Engineer: The target is bacterial dihydrofolate reductase: MVSIIVAVAENGVIGDKNTLLWHISEDLKHFKAVTTGHPVIMGRKTYESLGRPLPNRTNVVITRQQAEIAGCTVAHSLGEALALFPGDDEVFVIGGAQIYAQALPLADRFYLTRVFRAYEGDTHFPEWDEAQWRLLSSESFASGANYPYPFAFETYERRRN

The starting minibinder is: SKEYAKELRKLMKRAVKEVGFDEDFENELFDLADKAADALLNYYEENGDAPEDEGDPNWREYEKYLNKFLYLMVYFLPKGEDPVGELDEFLR

The predicted pose of the binder on its target:
Amino acid sequence: MVSIIVAVAENGVIGDKNTLLWHISEDLKHFKAVTTGHPVIMGRKTYESLGRPLPNRTNVVITRQQAEIAGCTVAHSLGEALALFPGDDEVFVIGGAQIYAQALPLADRFYLTRVFRAYEGDTHFPEWDEAQWRLLSSESFASGANYPYPFAFETYERRRN
Amino acid sequence: SKEYAKELRKLMKRAVKEVGFDEDFENELFDLADKAADALLNYYEENGDAPEDEGDPNWREYEKYLNKFLYLMVYFLPKGEDPVGELDEFLR
């Protein structure tokens, strides 16, 4: 099962120059709770932003370079990365925008954090057709502990038929 | 207040110590804690106890360093405990 997890601003922004644009403690904890114990797949720029492997998860980095990355598995395409886990229950694509765009046609589940504020940024989540997806759950917050604006955790499943 | 910024520094550094990260990462987190607290102190020094101003350069520096600190604390915690729970309550 291929899952996407992402936080997206109201205007579609997901990042700017590989930096965090907001802090939502609840979303950071949500990301960790959802992905821990599962493989995570990311592009090289996303890994460079993290700076080290995420603990308690198999970290796969997609790059065209012939290099080893300590604590990570290297793949040269999304297809190669997914092929590493033929028997896993759930594999998470965690960014960036180019990897999200490649993953969207293949994904079975979509974990979306909606950030109900517009941000200026150079990186956007790719367009997705909401009619192809069924909302499984939604949890809305008027604010967080360190974030005074609304957000929501939404989980989608790809529609069949 | 300046007292809030001083307490924040203490809470951030205590949270780091309680996890027991490797020395280099621990020092990176201590540096972020100091930078966040220093920026917040500078904000209060210039503005007193005025409400937060997202346009103020010192407030933006404070948020930048605080956000990076919290991100690293949560994402790279090797155990399942919540190292930022007390911080979240304090920041509320």

Analyst: Every structure and binding outcome here is predicted, and none is measured.

Engineer: The binder's Asp88, in helix 4, hydrogen-bonds to target Ser25 and forms a salt bridge with target Lys29. Can Asp88→Met out-bind the start, our reference?

Analyst: No, it is predicted to fall short. The variant cannot be placed reliably on the target, so its contacts are unknown. Methionine probably cannot replace aspartate's polar interactions.

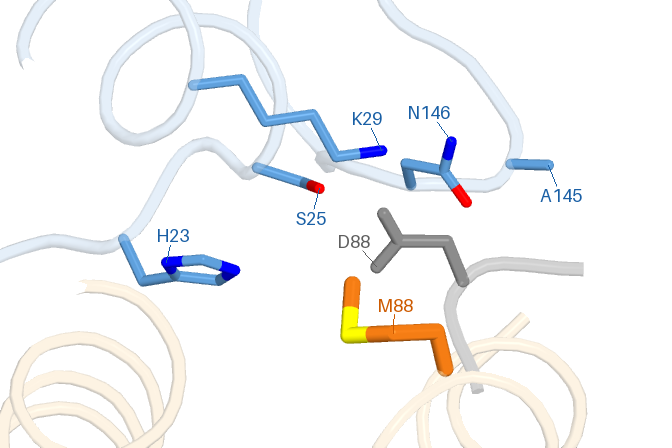
Asp88→Met, with the old side chain gray, the new one orange, and target residues including Ser25 and Lys29 blue. Dashes in these pictures mark polar contacts in a single prediction; the text goes by what most predictions agree on, which may be fewer bonds.

Engineer: Leu70, in binder helix 3, rests against target His23. Does Leu70→Tyr bind more tightly or more loosely?

Analyst: Far more tightly in the predictions, so it becomes the reference. Tyrosine keeps the His23 contact, reaches target Leu28 and hydrogen-bonds to target Asn146. Nearby, binder Leu66 meets His23, and binder Asn67 switches to target Leu20. The ring likely fills more space while presenting its hydroxyl to a polar partner.

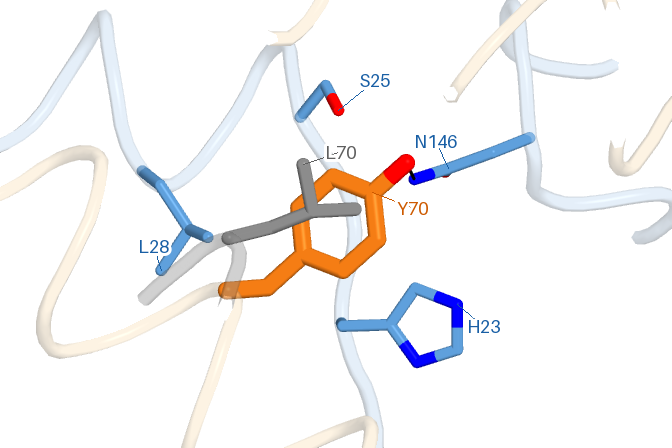
Leu70→Tyr with target His23, Leu28 and Asn146.

Engineer: Phe25, in binder helix 2, lies against target Arg52. Does Phe25→Tyr cost us anything?

Analyst: Yes, predicted binding drops, so Phe25 stays. Tyrosine still lies against Arg52, and binder Asn67 gains a hydrogen bond to the backbone of target His23. These contacts don't explain the loss.

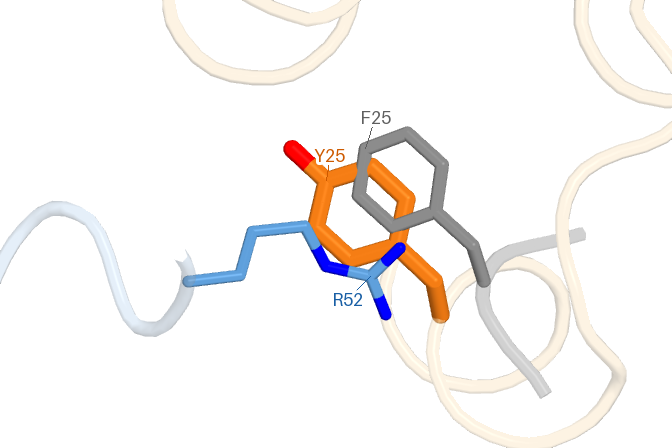
Phe25→Tyr with target Arg52.

Engineer: Asp22, in a binder loop, forms a salt bridge with that same arginine. Can Asp22→Ile beat the reference?

Analyst: No, its modelled binding falls far short. Isoleucine finds no lasting contact, and binder Tyr70 and Asp88 lose their hydrogen bonds to target Asn146, though some contacts form elsewhere. Removing the negative charge beside Arg52 is a likely cause.

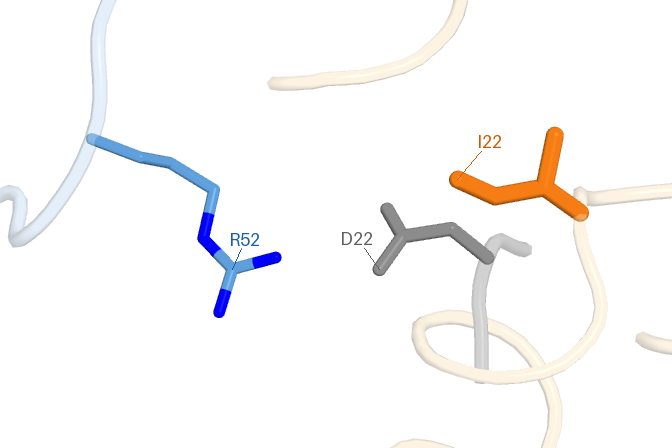
Asp22→Ile with target Arg52.

Engineer: Tyr71, in binder helix 3, sits against target Leu20 and Leu50. Is binding tighter or looser with Tyr71→Arg?

Analyst: Tighter, as predicted here, and the edit joins Tyr70 in the reference. Arginine lies along target Leu20 and Leu28 and hydrogen-bonds to target Ser49. Its long hydrocarbon stem probably suits the leucines while its tip reaches the serine.

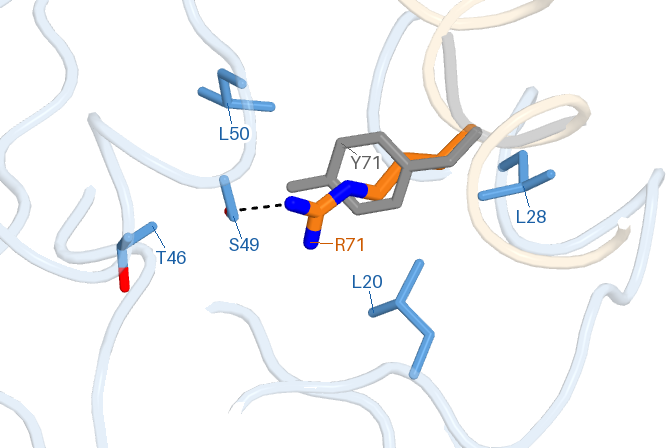
Tyr71→Arg with target Leu20, Leu28, Ser49 and Leu50.

Engineer: Arg92, at the binder's tail, only grazes target Ala145. Is there a cost to Arg92→Gln?

Analyst: No, predicted binding holds, and the reference stays unchanged. Glutamine brushes Ala145 just as lightly, suggesting that this position contributes little.

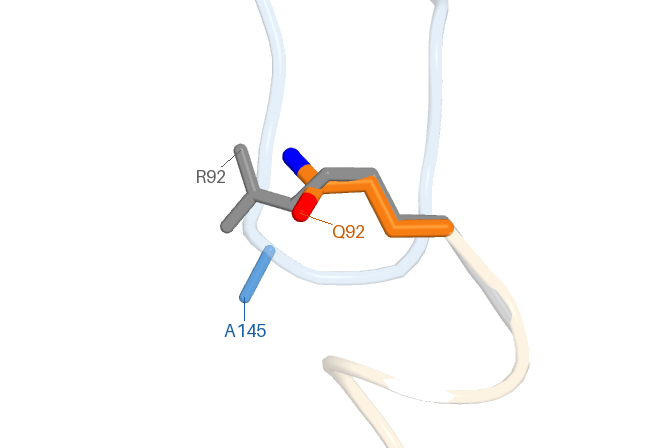
Arg92→Gln with target Ala145.

Engineer: Tyr75, in binder helix 3, nestles among target Leu28, Phe31, Leu50 and Leu54. Can Tyr75→Leu out-bind the reference?

Analyst: No, the prediction is a tie, so Tyr75 stays. Leucine retains Phe31 and Leu54, while binder Arg71 and Phe76 pick up Leu50. A smaller hydrophobic residue seems adequate, perhaps because its neighbours cover part of what it leaves.

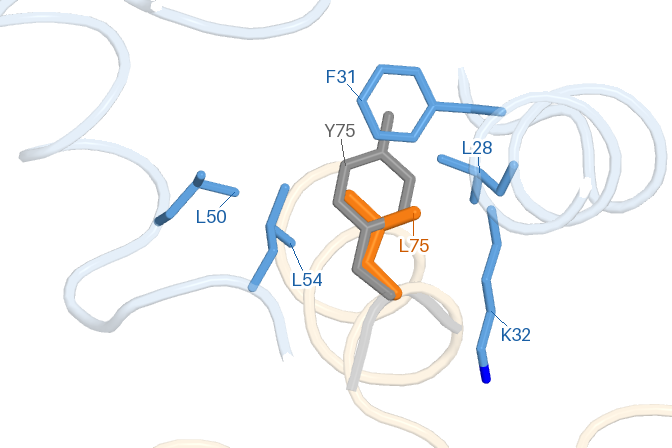
Tyr75→Leu with target Leu28, Phe31, Leu50 and Leu54.

Engineer: Binder Tyr70 touches target His23 and Leu28 and hydrogen-bonds to target Asn146. Does Tyr70→Arg tighten or loosen binding?

Analyst: It is predicted to loosen it greatly. Arginine touches and hydrogen-bonds to both His23 and Asn146, but misses Leu28. Binder Leu66 also loses His23, and binder Asn67 loses target Leu20. Since leucine also missed Leu28 and fared worse than tyrosine, the ring's fit probably matters more than added hydrogen bonding.

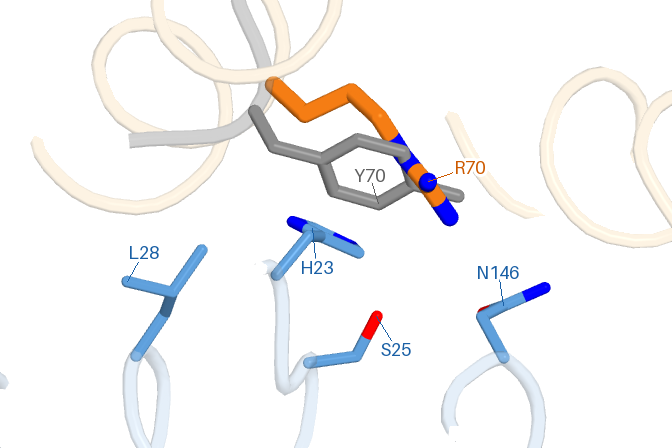
Tyr70→Arg with target His23, Leu28 and Asn146.

Engineer: Phe76, in binder helix 3, covers the target loop of Arg52, Pro53, Leu54 and Pro55. Does Phe76→Glu cost any binding?

Analyst: Yes, the computed loss is large. Glutamate forms a salt bridge with Arg52 and still touches Pro55, but gives up Pro53 and Leu54. Binder Glu28 also pairs with Arg52, while binder Asp22 lets go. Charge pairing apparently cannot replace a ring spread over this largely nonpolar loop.

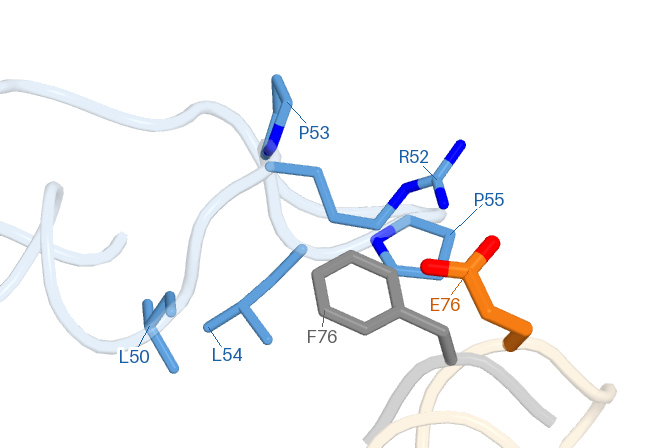
Phe76→Glu with target Arg52, Pro53, Leu54 and Pro55.

Engineer: Glu54, in a binder loop, makes a salt bridge with target Arg117. Can Glu54→Asp outdo the reference?

Analyst: No, they tie in predicted binding, and Glu54 stays. Aspartate keeps the salt bridge, so charge seems to matter more than length here.

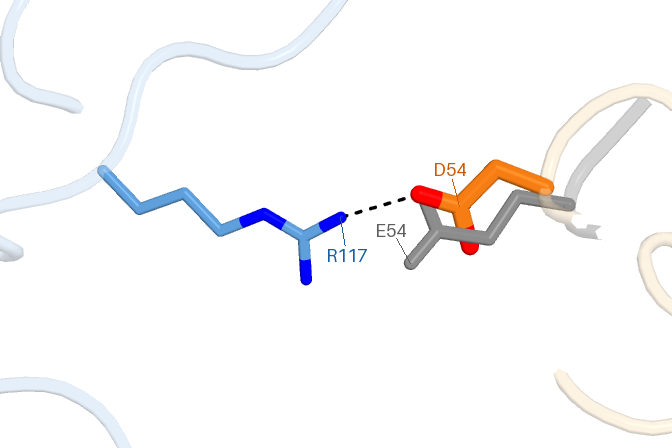
Glu54→Asp with target Arg117.

Engineer: Leu77, in the loop after binder helix 3, hydrogen-bonds through its backbone to target Lys32. Does Leu77→Ser bind more tightly or more loosely?

Analyst: More tightly, by prediction, and the reference now carries it with Tyr70 and Arg71. Serine keeps the backbone bond and adds a side-chain hydrogen bond to Lys32. Binder Arg71 also gains a bond to the backbone of target Ser49. A small hydroxyl group likely suits the lysine's charged tip better than leucine does.

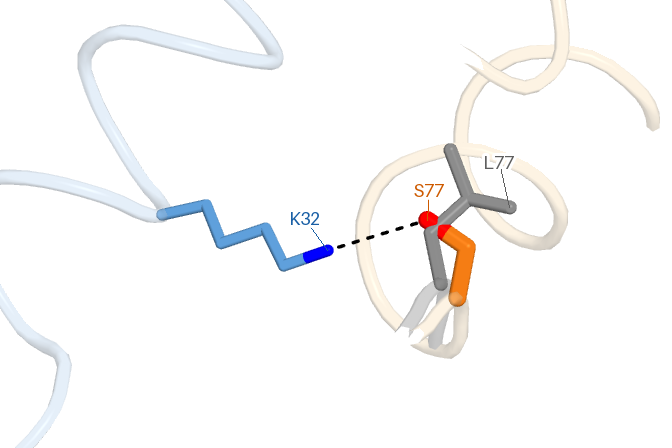
Leu77→Ser with target Lys32.

Engineer: Back at binder Phe76, which spans target Arg52 through Pro55, do we give anything up with Phe76→Gln?

Analyst: Yes, a great deal of predicted binding. Glutamine touches Arg52 and Pro55 and hydrogen-bonds to the backbone of target Pro53, but loses target Leu54. Binder Ser77 also loses its side-chain bond to target Lys32. Neutral glutamine and charged glutamate both fare badly, which points to the missing hydrophobic ring.

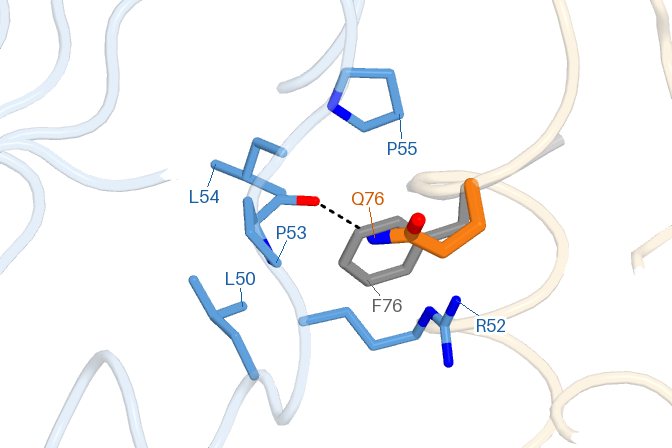
Phe76→Gln with target Arg52, Pro53, Leu54 and Pro55.

Engineer: Binder Asp88 now hydrogen-bonds to target Ser25 and Asn146 and rests against target Ala145 and Asn146. Can Asp88→Tyr out-bind the reference?

Analyst: No, it is expected to bind far more weakly. Tyrosine still bonds to Ser25 and touches it and Asn146, but neither it nor binder Tyr70 hydrogen-bonds to Asn146. Tyr70 also loses target Leu28. Together with the methionine result, this suggests that the site favors a short, acidic side chain.

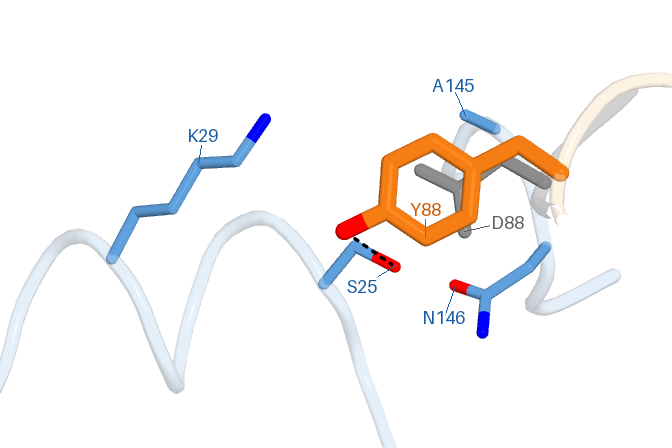
Asp88→Tyr with target Ser25, Lys29, Ala145 and Asn146.

Engineer: Lys68, in binder helix 3, only skims target Leu20 and Ser49. Is Lys68→Leu tighter or looser?

Analyst: Much looser in the model. Leucine makes no consistent contact, and the binder shifts on the target. Binder Asn67 loses target Trp22 and its bond to the Leu20 backbone, and binder Tyr70 loses its bond to target Asn146. The shift may account for the loss, but lysine's faint contacts don't explain why it happens.

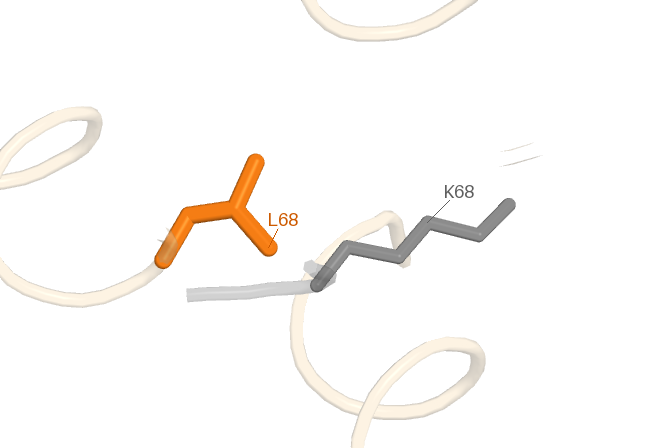
Lys68→Leu, with the old binder laid onto the new pose and no target residue near enough to draw.

Engineer: Val74, in binder helix 3, sits against target Leu28 and Lys29, and its backbone hydrogen-bonds to target Lys32. Does Val74→Arg carry a cost?

Analyst: Yes, predicted binding falls sharply. No trustworthy arrangement of the complex emerges, so the reason is tentative: a long, positive side chain may be both crowded and repelled beside those lysines.

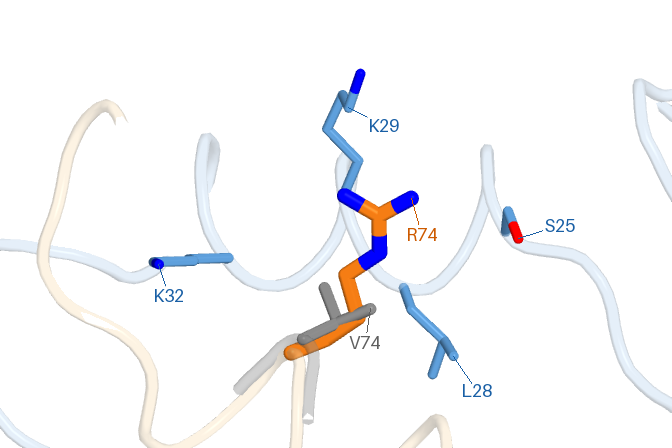
Val74→Arg with target Leu28, Lys29 and Lys32.

Engineer: Which design is best overall?

Analyst: Leu70→Tyr/Tyr71→Arg/Leu77→Ser, which is predicted to bind far better than the start and has a confidently modelled interface. Its sequence is: SKEYAKELRKLMKRAVKEVGFDEDFENELFDLADKAADALLNYYEENGDAPEDEGDPNWREYEKYLNKFYRLMVYFSPKGEDPVGELDEFLR

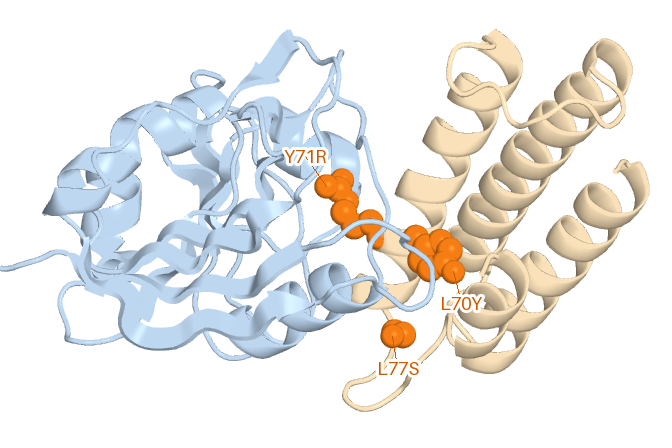
The whole complex, with the target pale blue, the binder pale orange, and the side chains of Leu70→Tyr/Tyr71→Arg/Leu77→Ser as orange spheres.

Engineer: What does this target want from a binder?

Analyst: The predictions favor hydrophobic packing along binder helix 3, with polar partners around it. Position 70 prefers tyrosine, whose ring meets target His23 and Leu28 and whose hydroxyl reaches target Asn146. Position 71 suits arginine, long enough to cross the target's leucines and reach its Ser49. Compact valine fits at 74, tyrosine or leucine serves at 75, and phenylalanine at 76 covers the target's Arg52 to Pro55 loop.

Around that core, they favor binder Asp22 and Phe25 at target Arg52, either acidic residue at binder 54 for target Arg117, binder Ser77 for target Lys32, and binder Asp88 for target Ser25 and Asn146.

On the binder, they argue against polar replacements at 76, arginine at 70 or 74, larger uncharged residues at 22 or 88, tyrosine at 25 and leucine at 68. At 70 and 76 especially, new hydrogen bonds or salt bridges do not recover the predicted binding lost with the aromatic ring.